Q: What is the target?

A: It is TusA, a small sulfurtransferase from Alphaproteobacteria, and the binder is an antibody Fv. None of these designs has been made or tested; the structures and binding effects are all predictions.

Q: The target sequence is: MADLEVDALGLLCPLPVLRLRKRMAPLPSGATVVLLADDPAAQIDVPHFCAEGGHEFLGVEGHAYSLRKG

The starting Fv is: VH: QVQLVQSGAEVKKPGSSVKVSCKASGYNFSMSLISWVRQAPGQGLEYLGIINLFFGGTNYNEKFKGRVTITADKSTSTAYMELSSLRSEDTAVYYCAREYQSEDNPGISKMVWGQGTMVTVSS VL: DVVMTQSPLSLPVTLGQPASISCRSSQSLVFRNGNNYLYWFQQRPGQSPRRLIYKASNRDSGVPDRFSGSGSGTDFTLKISRVEAEDVGVYYCMQVWQLPFTFGQGTKLEIK

What is the site like?

A: It spans a largely hydrophobic stretch from L9 to L18, a helical region from P40 to H48 with D38 just before it, and a patch around G62 and H63. Binder residues carry a VH or VL label, and unlabelled residues are the target's. Numbering is sequential along each chain.

Q: The first round is VL L99V in CDR-L3. The leucine rests against Q43 and hydrogen bonds to it through its backbone. Does the substitution hurt binding?

A: Yes, it hurts predicted binding, and the starting design remains the current lead. The variant has no reliable docked structure, so the idea that a shorter, beta-branched side chain unsettles the loop is only a guess.

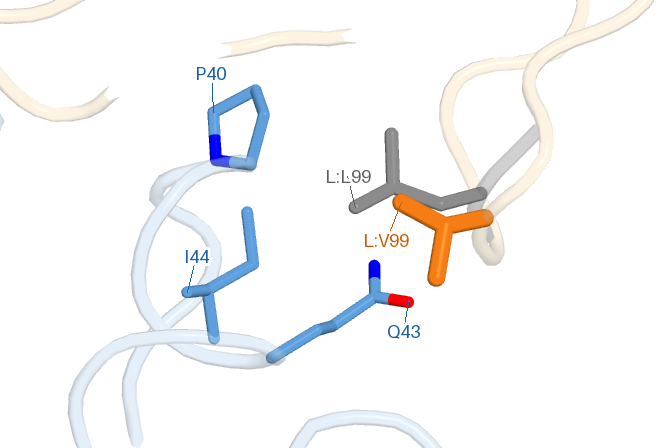
VL L99V near P40, Q43 and I44, with the old side chain gray, the new one orange and target residues blue. In every panel, a dashed line is a polar contact in that particular model; the text follows the consensus of the predictions, so the two can differ.

Q: VL F101, also in CDR-L3, lies against P40. Is VL F101D a stronger binder than the current lead?

A: No, it is predicted to be equivalent and is not kept. Aspartate makes no lasting target contact, which suggests that the ring on P40 contributes little here.

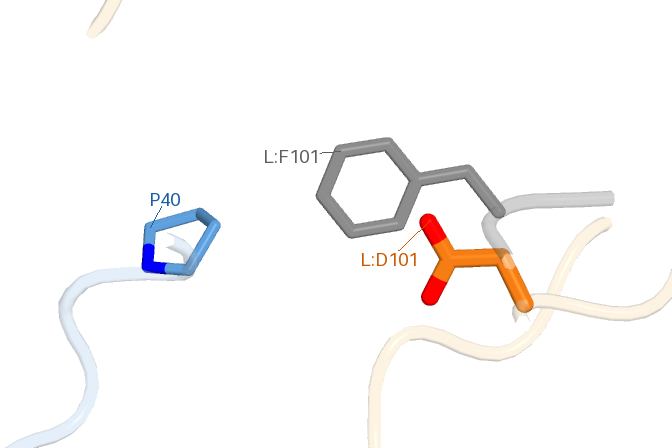
VL F101D beside P40.

Q: VH L33 in CDR-H1 contacts A41, and VH E99 in CDR-H3 grazes L12. Characterise the effect of VH L33M + VH E99I.

A: Neutral: modelled binding is unaltered, and neither is kept. Methionine reaches C13 as well as A41, while isoleucine still only grazes L12. The effects may be small, or they may cancel.

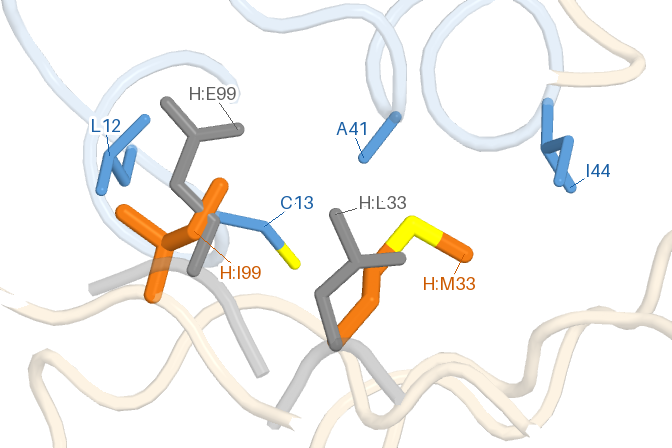
VH L33M + VH E99I with L12, C13, A41 and I44.

Q: VL L99Q puts a polar side chain in place of the leucine against Q43. Does it hurt binding?

A: Yes, predicted binding suffers, so the leucine stays. Again there is no trustworthy pose to inspect. With valine also worse, the position seems to need leucine's shape as well as its hydrophobicity.

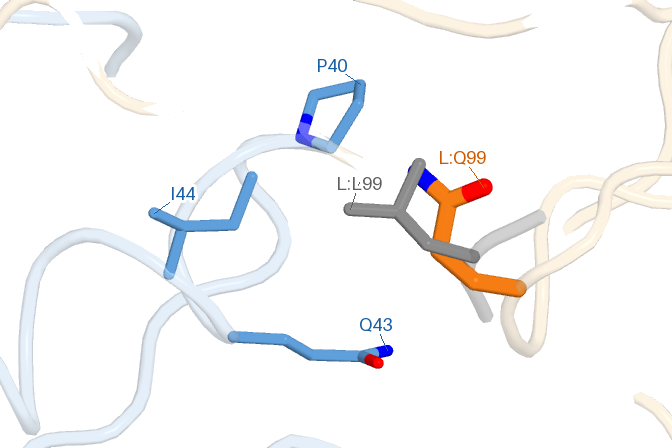
VL L99Q near P40, Q43 and I44.

Q: VH G57 in CDR-H2 only brushes I44. Is VH G57V a stronger binder than the current lead?

A: Yes, it is predicted to be stronger and becomes the current lead. Valine settles against I44 and H48, although VH F55 loses its contact with P14. The added carbons probably cover helix surface that glycine leaves bare.

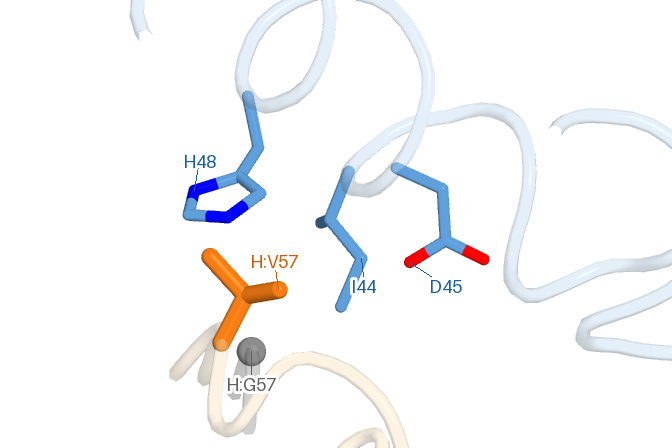
VH G57V with I44, D45 and H48.

Q: Nearby, VH F55 now lies across V17, D45 and H48. Characterise the effect of VH F55L.

A: Unfavourable: computed binding suffers, and phenylalanine stays. Leucine holds only the D45 contact, apparently lacking the ring's reach to span V17 and H48.

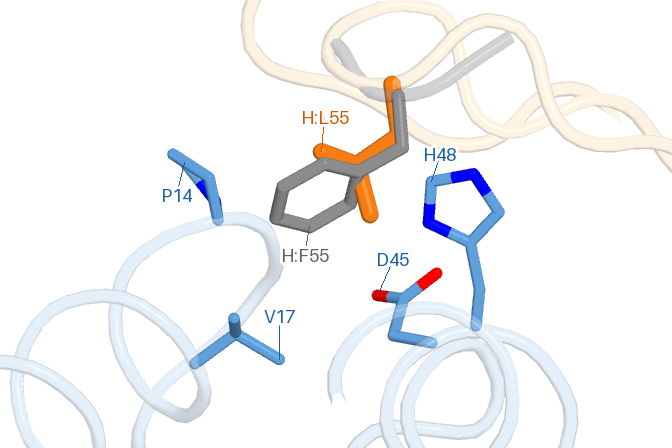
VH F55L with P14, V17, D45 and H48.

Q: VH S32 in CDR-H1 makes marginal contact with C13. Does VH S32G hurt binding?

A: No, it is predicted to help, and it joins the current lead. The glycine backbone hydrogen bonds to the backbone of C13, and VH F55 regains P14. Removing the side chain likely gives the loop the room or flexibility to align that bond.

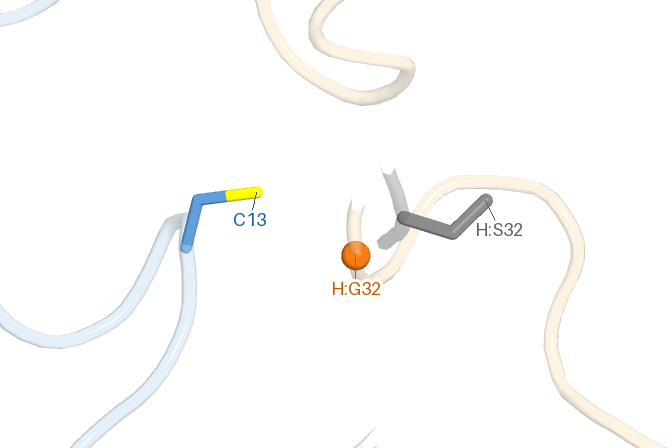
VH S32G beside C13.

Q: VH N52 in CDR-H2 touches C13 and D45 and hydrogen bonds to D45. Is VH N52S stronger than the current lead?

A: Yes, far stronger by prediction, and it is carried forward. Serine keeps the D45 hydrogen bond and sits against I44, while VH F55 picks up C13. A smaller donor may satisfy the carboxylate while letting the surrounding loop fit more closely.

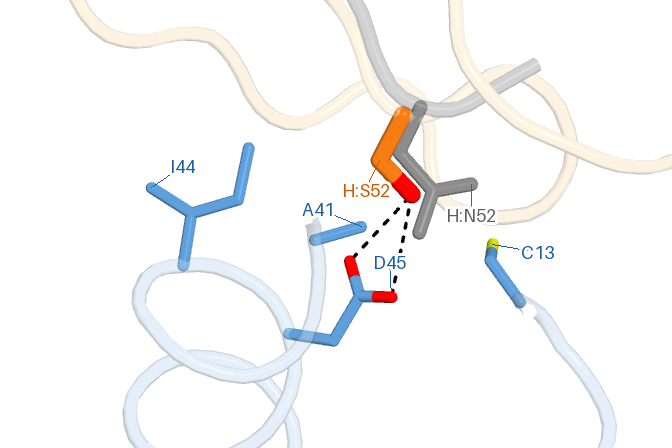
VH N52S with C13, A41, I44 and D45.

Q: VH T58, in the same loop, scarcely reaches I44. Characterise the effect of VH T58F.

A: Neutral: predicted binding is unaltered, and threonine stays. The ring gains no firmer hold on I44, so its bulk probably points away from the interface.

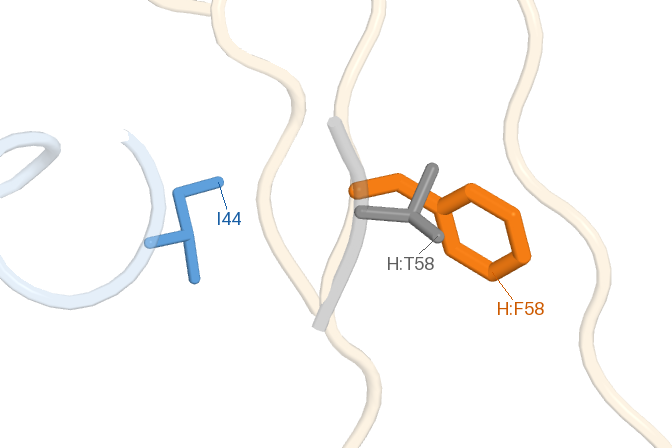
VH T58F near I44.

Q: VH L33 now contacts P40 and A41, and VL F101 contacts P40. Does VH L33T + VL F101L hurt binding?

A: No, it helps modelled binding, and both enter the current lead. Threonine only skims C13 and A41, while the new leucine keeps P40. Elsewhere, VH M31 gains L15, VH F54 gains L18 and VL W97 adds a backbone hydrogen bond to H63, while VH I50 loses I44 and VH F55 loses C13. Smaller side chains may let the Fv reseat, but neither substitution can be credited alone.

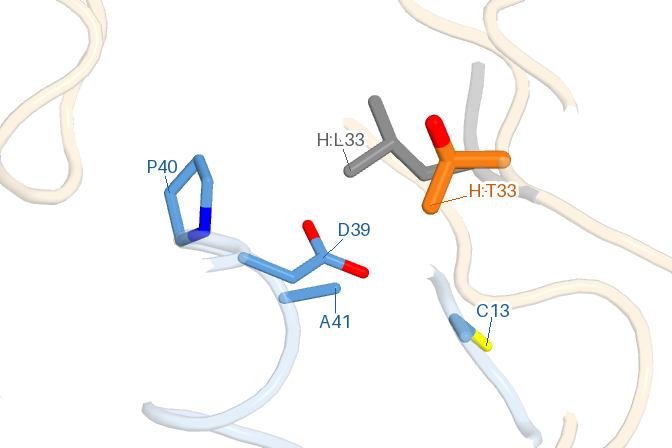
VH L33T with C13, D39, P40 and A41.

Q: VH V57 sits against I44 and H48. Is VH V57T a stronger binder than the current lead?

A: No, it is computed to be equivalent, so valine stays. The similarly shaped threonine keeps both contacts and adds a hydrogen bond to D45. That bond may only repay the cost of stripping water from the hydroxyl.

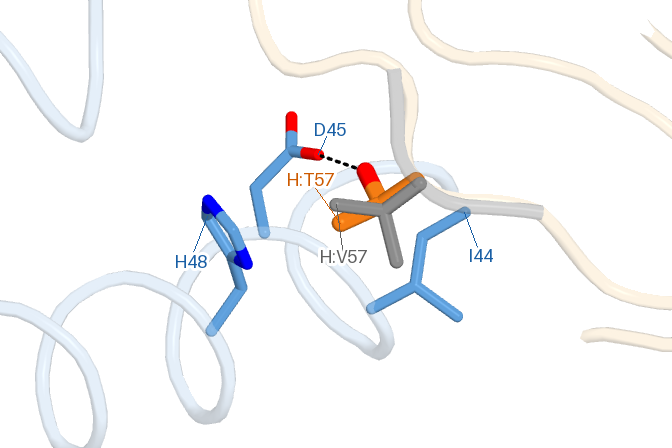
VH V57T with I44, D45 and H48.

Q: VH F55 covers P14, V17, D45 and H48. VL Y37 in CDR-L1 touches D38 and H63 and hydrogen bonds to D38. Characterise the effect of VH F55I + VL Y37P.

A: Very unfavourable: predicted binding falls sharply, and the pair is dropped. Isoleucine loses P14 and proline has no stable target contact, although VH T33 gains C13. Losing both rings and the D38 bond is a plausible cause, and proline may also distort the backbone. Each substitution's share is unknown.

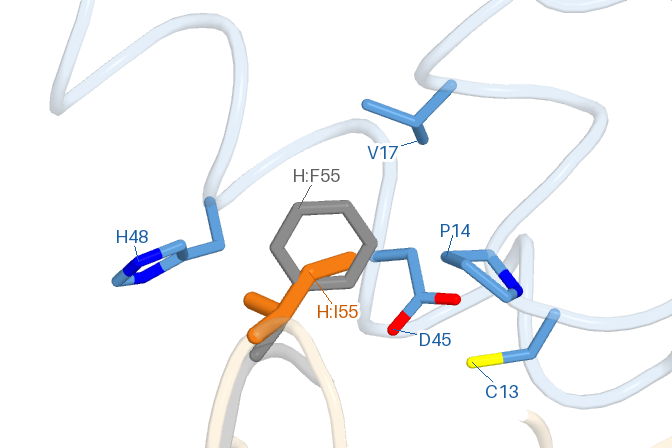
VH F55I with C13, P14, V17, D45 and H48.

Q: VL F31 in CDR-L1 leans on L9, G62 and H63. Does VL F31D hurt binding?

A: No, predicted binding is essentially unchanged, and the current lead stands. Aspartate gives up that packing and sits near the like-charged D38, while VL N33 loses L9. These contacts do not explain the tolerance.

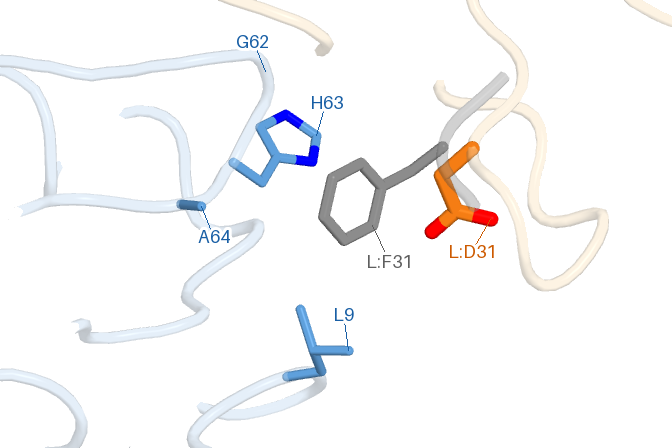
VL F31D with L9, G62, H63 and A64.

Q: VL Q98 in CDR-L3 lightly touches P40 and Q43. Is VL Q98H stronger than the current lead?

A: No, it is modelled as equivalent and is not kept. Histidine hydrogen bonds to the G62 backbone, and VH F55 gains C13. The new bond may simply replace one with water.

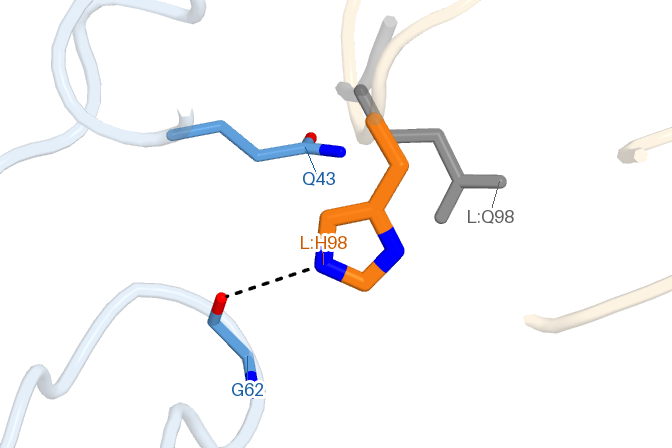
VL Q98H with Q43 and G62.

Q: VH F54 in CDR-H2 contacts P14 and L18. VH Q101 in CDR-H3 hydrogen bonds to the backbones of G10 and L12 and lies against L11, L12 and L15. Characterise the effect of VH F54Y + VH Q101S.

A: Neutral: expected binding is unaltered, and neither is kept. Tyrosine preserves both ring contacts, but serine loses the hydrogen bonds and merely brushes L12 and L15. Either the glutamine matters less than its contacts suggest, or tyrosine compensates.

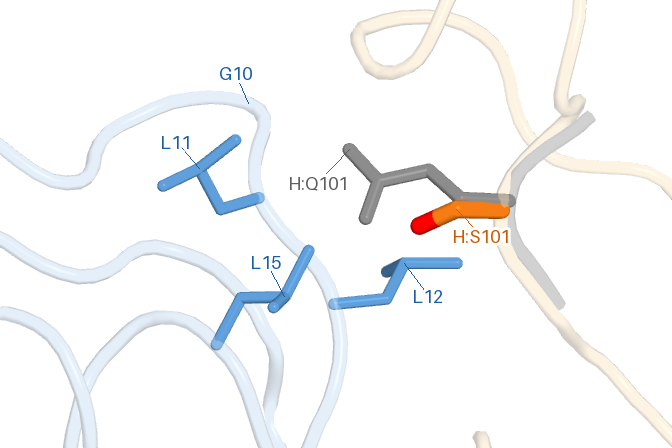
VH Q101S with G10, L11, L12 and L15.

Q: VH N59 in CDR-H2 rests on I44. Does VH N59Y hurt binding?

A: No, computed binding is about the same, so asparagine stays. Tyrosine also rests on I44, and VH F55 gains C13. The larger side chain finds no new partner, which may be why it adds nothing clear.

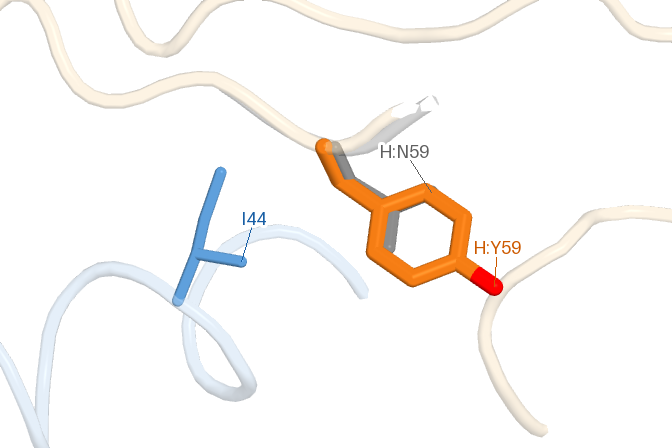
VH N59Y beside I44.

Q: VH E99 and VH S109 in CDR-H3 both now contact L12. Is VH E99I + VH S109N stronger than the current lead?

A: No, it is predicted to be equivalent and is set aside. Isoleucine keeps L12, but asparagine hardly reaches it. VH Q101 loses its L11 contact and its bond to the L12 backbone, while VH F55 gains C13. This loop appears to tolerate some rearrangement.

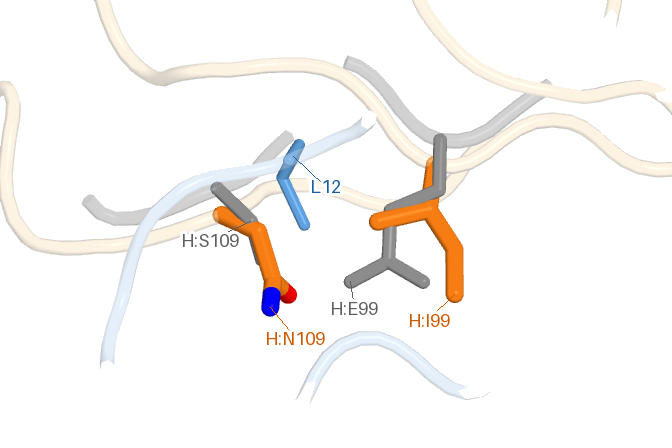
VH E99I + VH S109N around L12.

Q: VH F54A removes the ring lying on P14 and L18. Characterise its effect on binding.

A: Neutral: modelled binding is unaltered, and the current lead is retained. Alanine keeps P14 but loses L18, and VH F55 gains C13. The L18 contact seems dispensable.

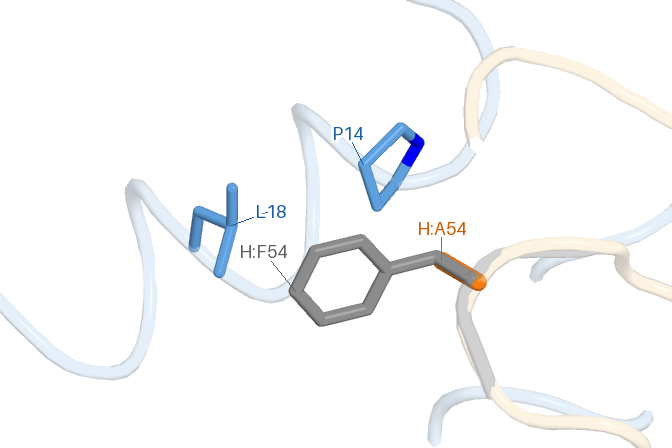
VH F54A with P14 and L18.

Q: Which design is best overall?

A: The one carrying VH S32G + VH L33T + VH N52S + VH G57V + VL F101L. It is predicted to bind far better than the start, with a confidently modelled interface.

Its sequence is: VH: QVQLVQSGAEVKKPGSSVKVSCKASGYNFSMGTISWVRQAPGQGLEYLGIISLFFGVTNYNEKFKGRVTITADKSTSTAYMELSSLRSEDTAVYYCAREYQSEDNPGISKMVWGQGTMVTVSS VL: DVVMTQSPLSLPVTLGQPASISCRSSQSLVFRNGNNYLYWFQQRPGQSPRRLIYKASNRDSGVPDRFSGSGSGTDFTLKISRVEAEDVGVYYCMQVWQLPLTFGQGTKLEIK

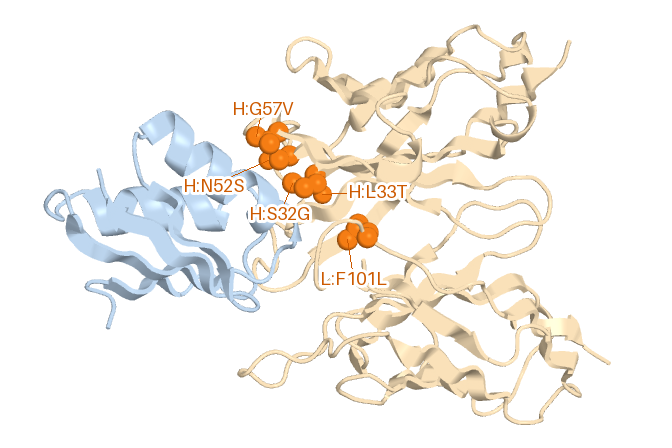
The whole final complex, with the target pale blue, the binder pale orange and side chains that differ from the start as orange spheres.

Q: What does this target want from a binder?

A: The predictions favour a close fit of CDR-H2 against I44, D45 and H48: a small hydrogen-bond donor at VH 52, phenylalanine at VH 55, and valine or threonine at VH 57. They also favour glycine at VH 32 for backbone pairing with C13, leucine at VL 99 beside Q43, and the combination of VH T33 and VL L101 near P40 and A41.

They argue against valine or glutamine at VL 99, leucine at VH 55, and especially VH F55I + VL Y37P, so keeping the tyrosine on D38 is prudent. VL 31, VL 98, VH 54, VH 58, VH 59 and the sampled CDR-H3 positions tolerate the substitutions tried. Extra bulk or an extra hydrogen bond does not reliably improve predicted binding, while several gains come with smaller side chains that appear to let the loops fit better.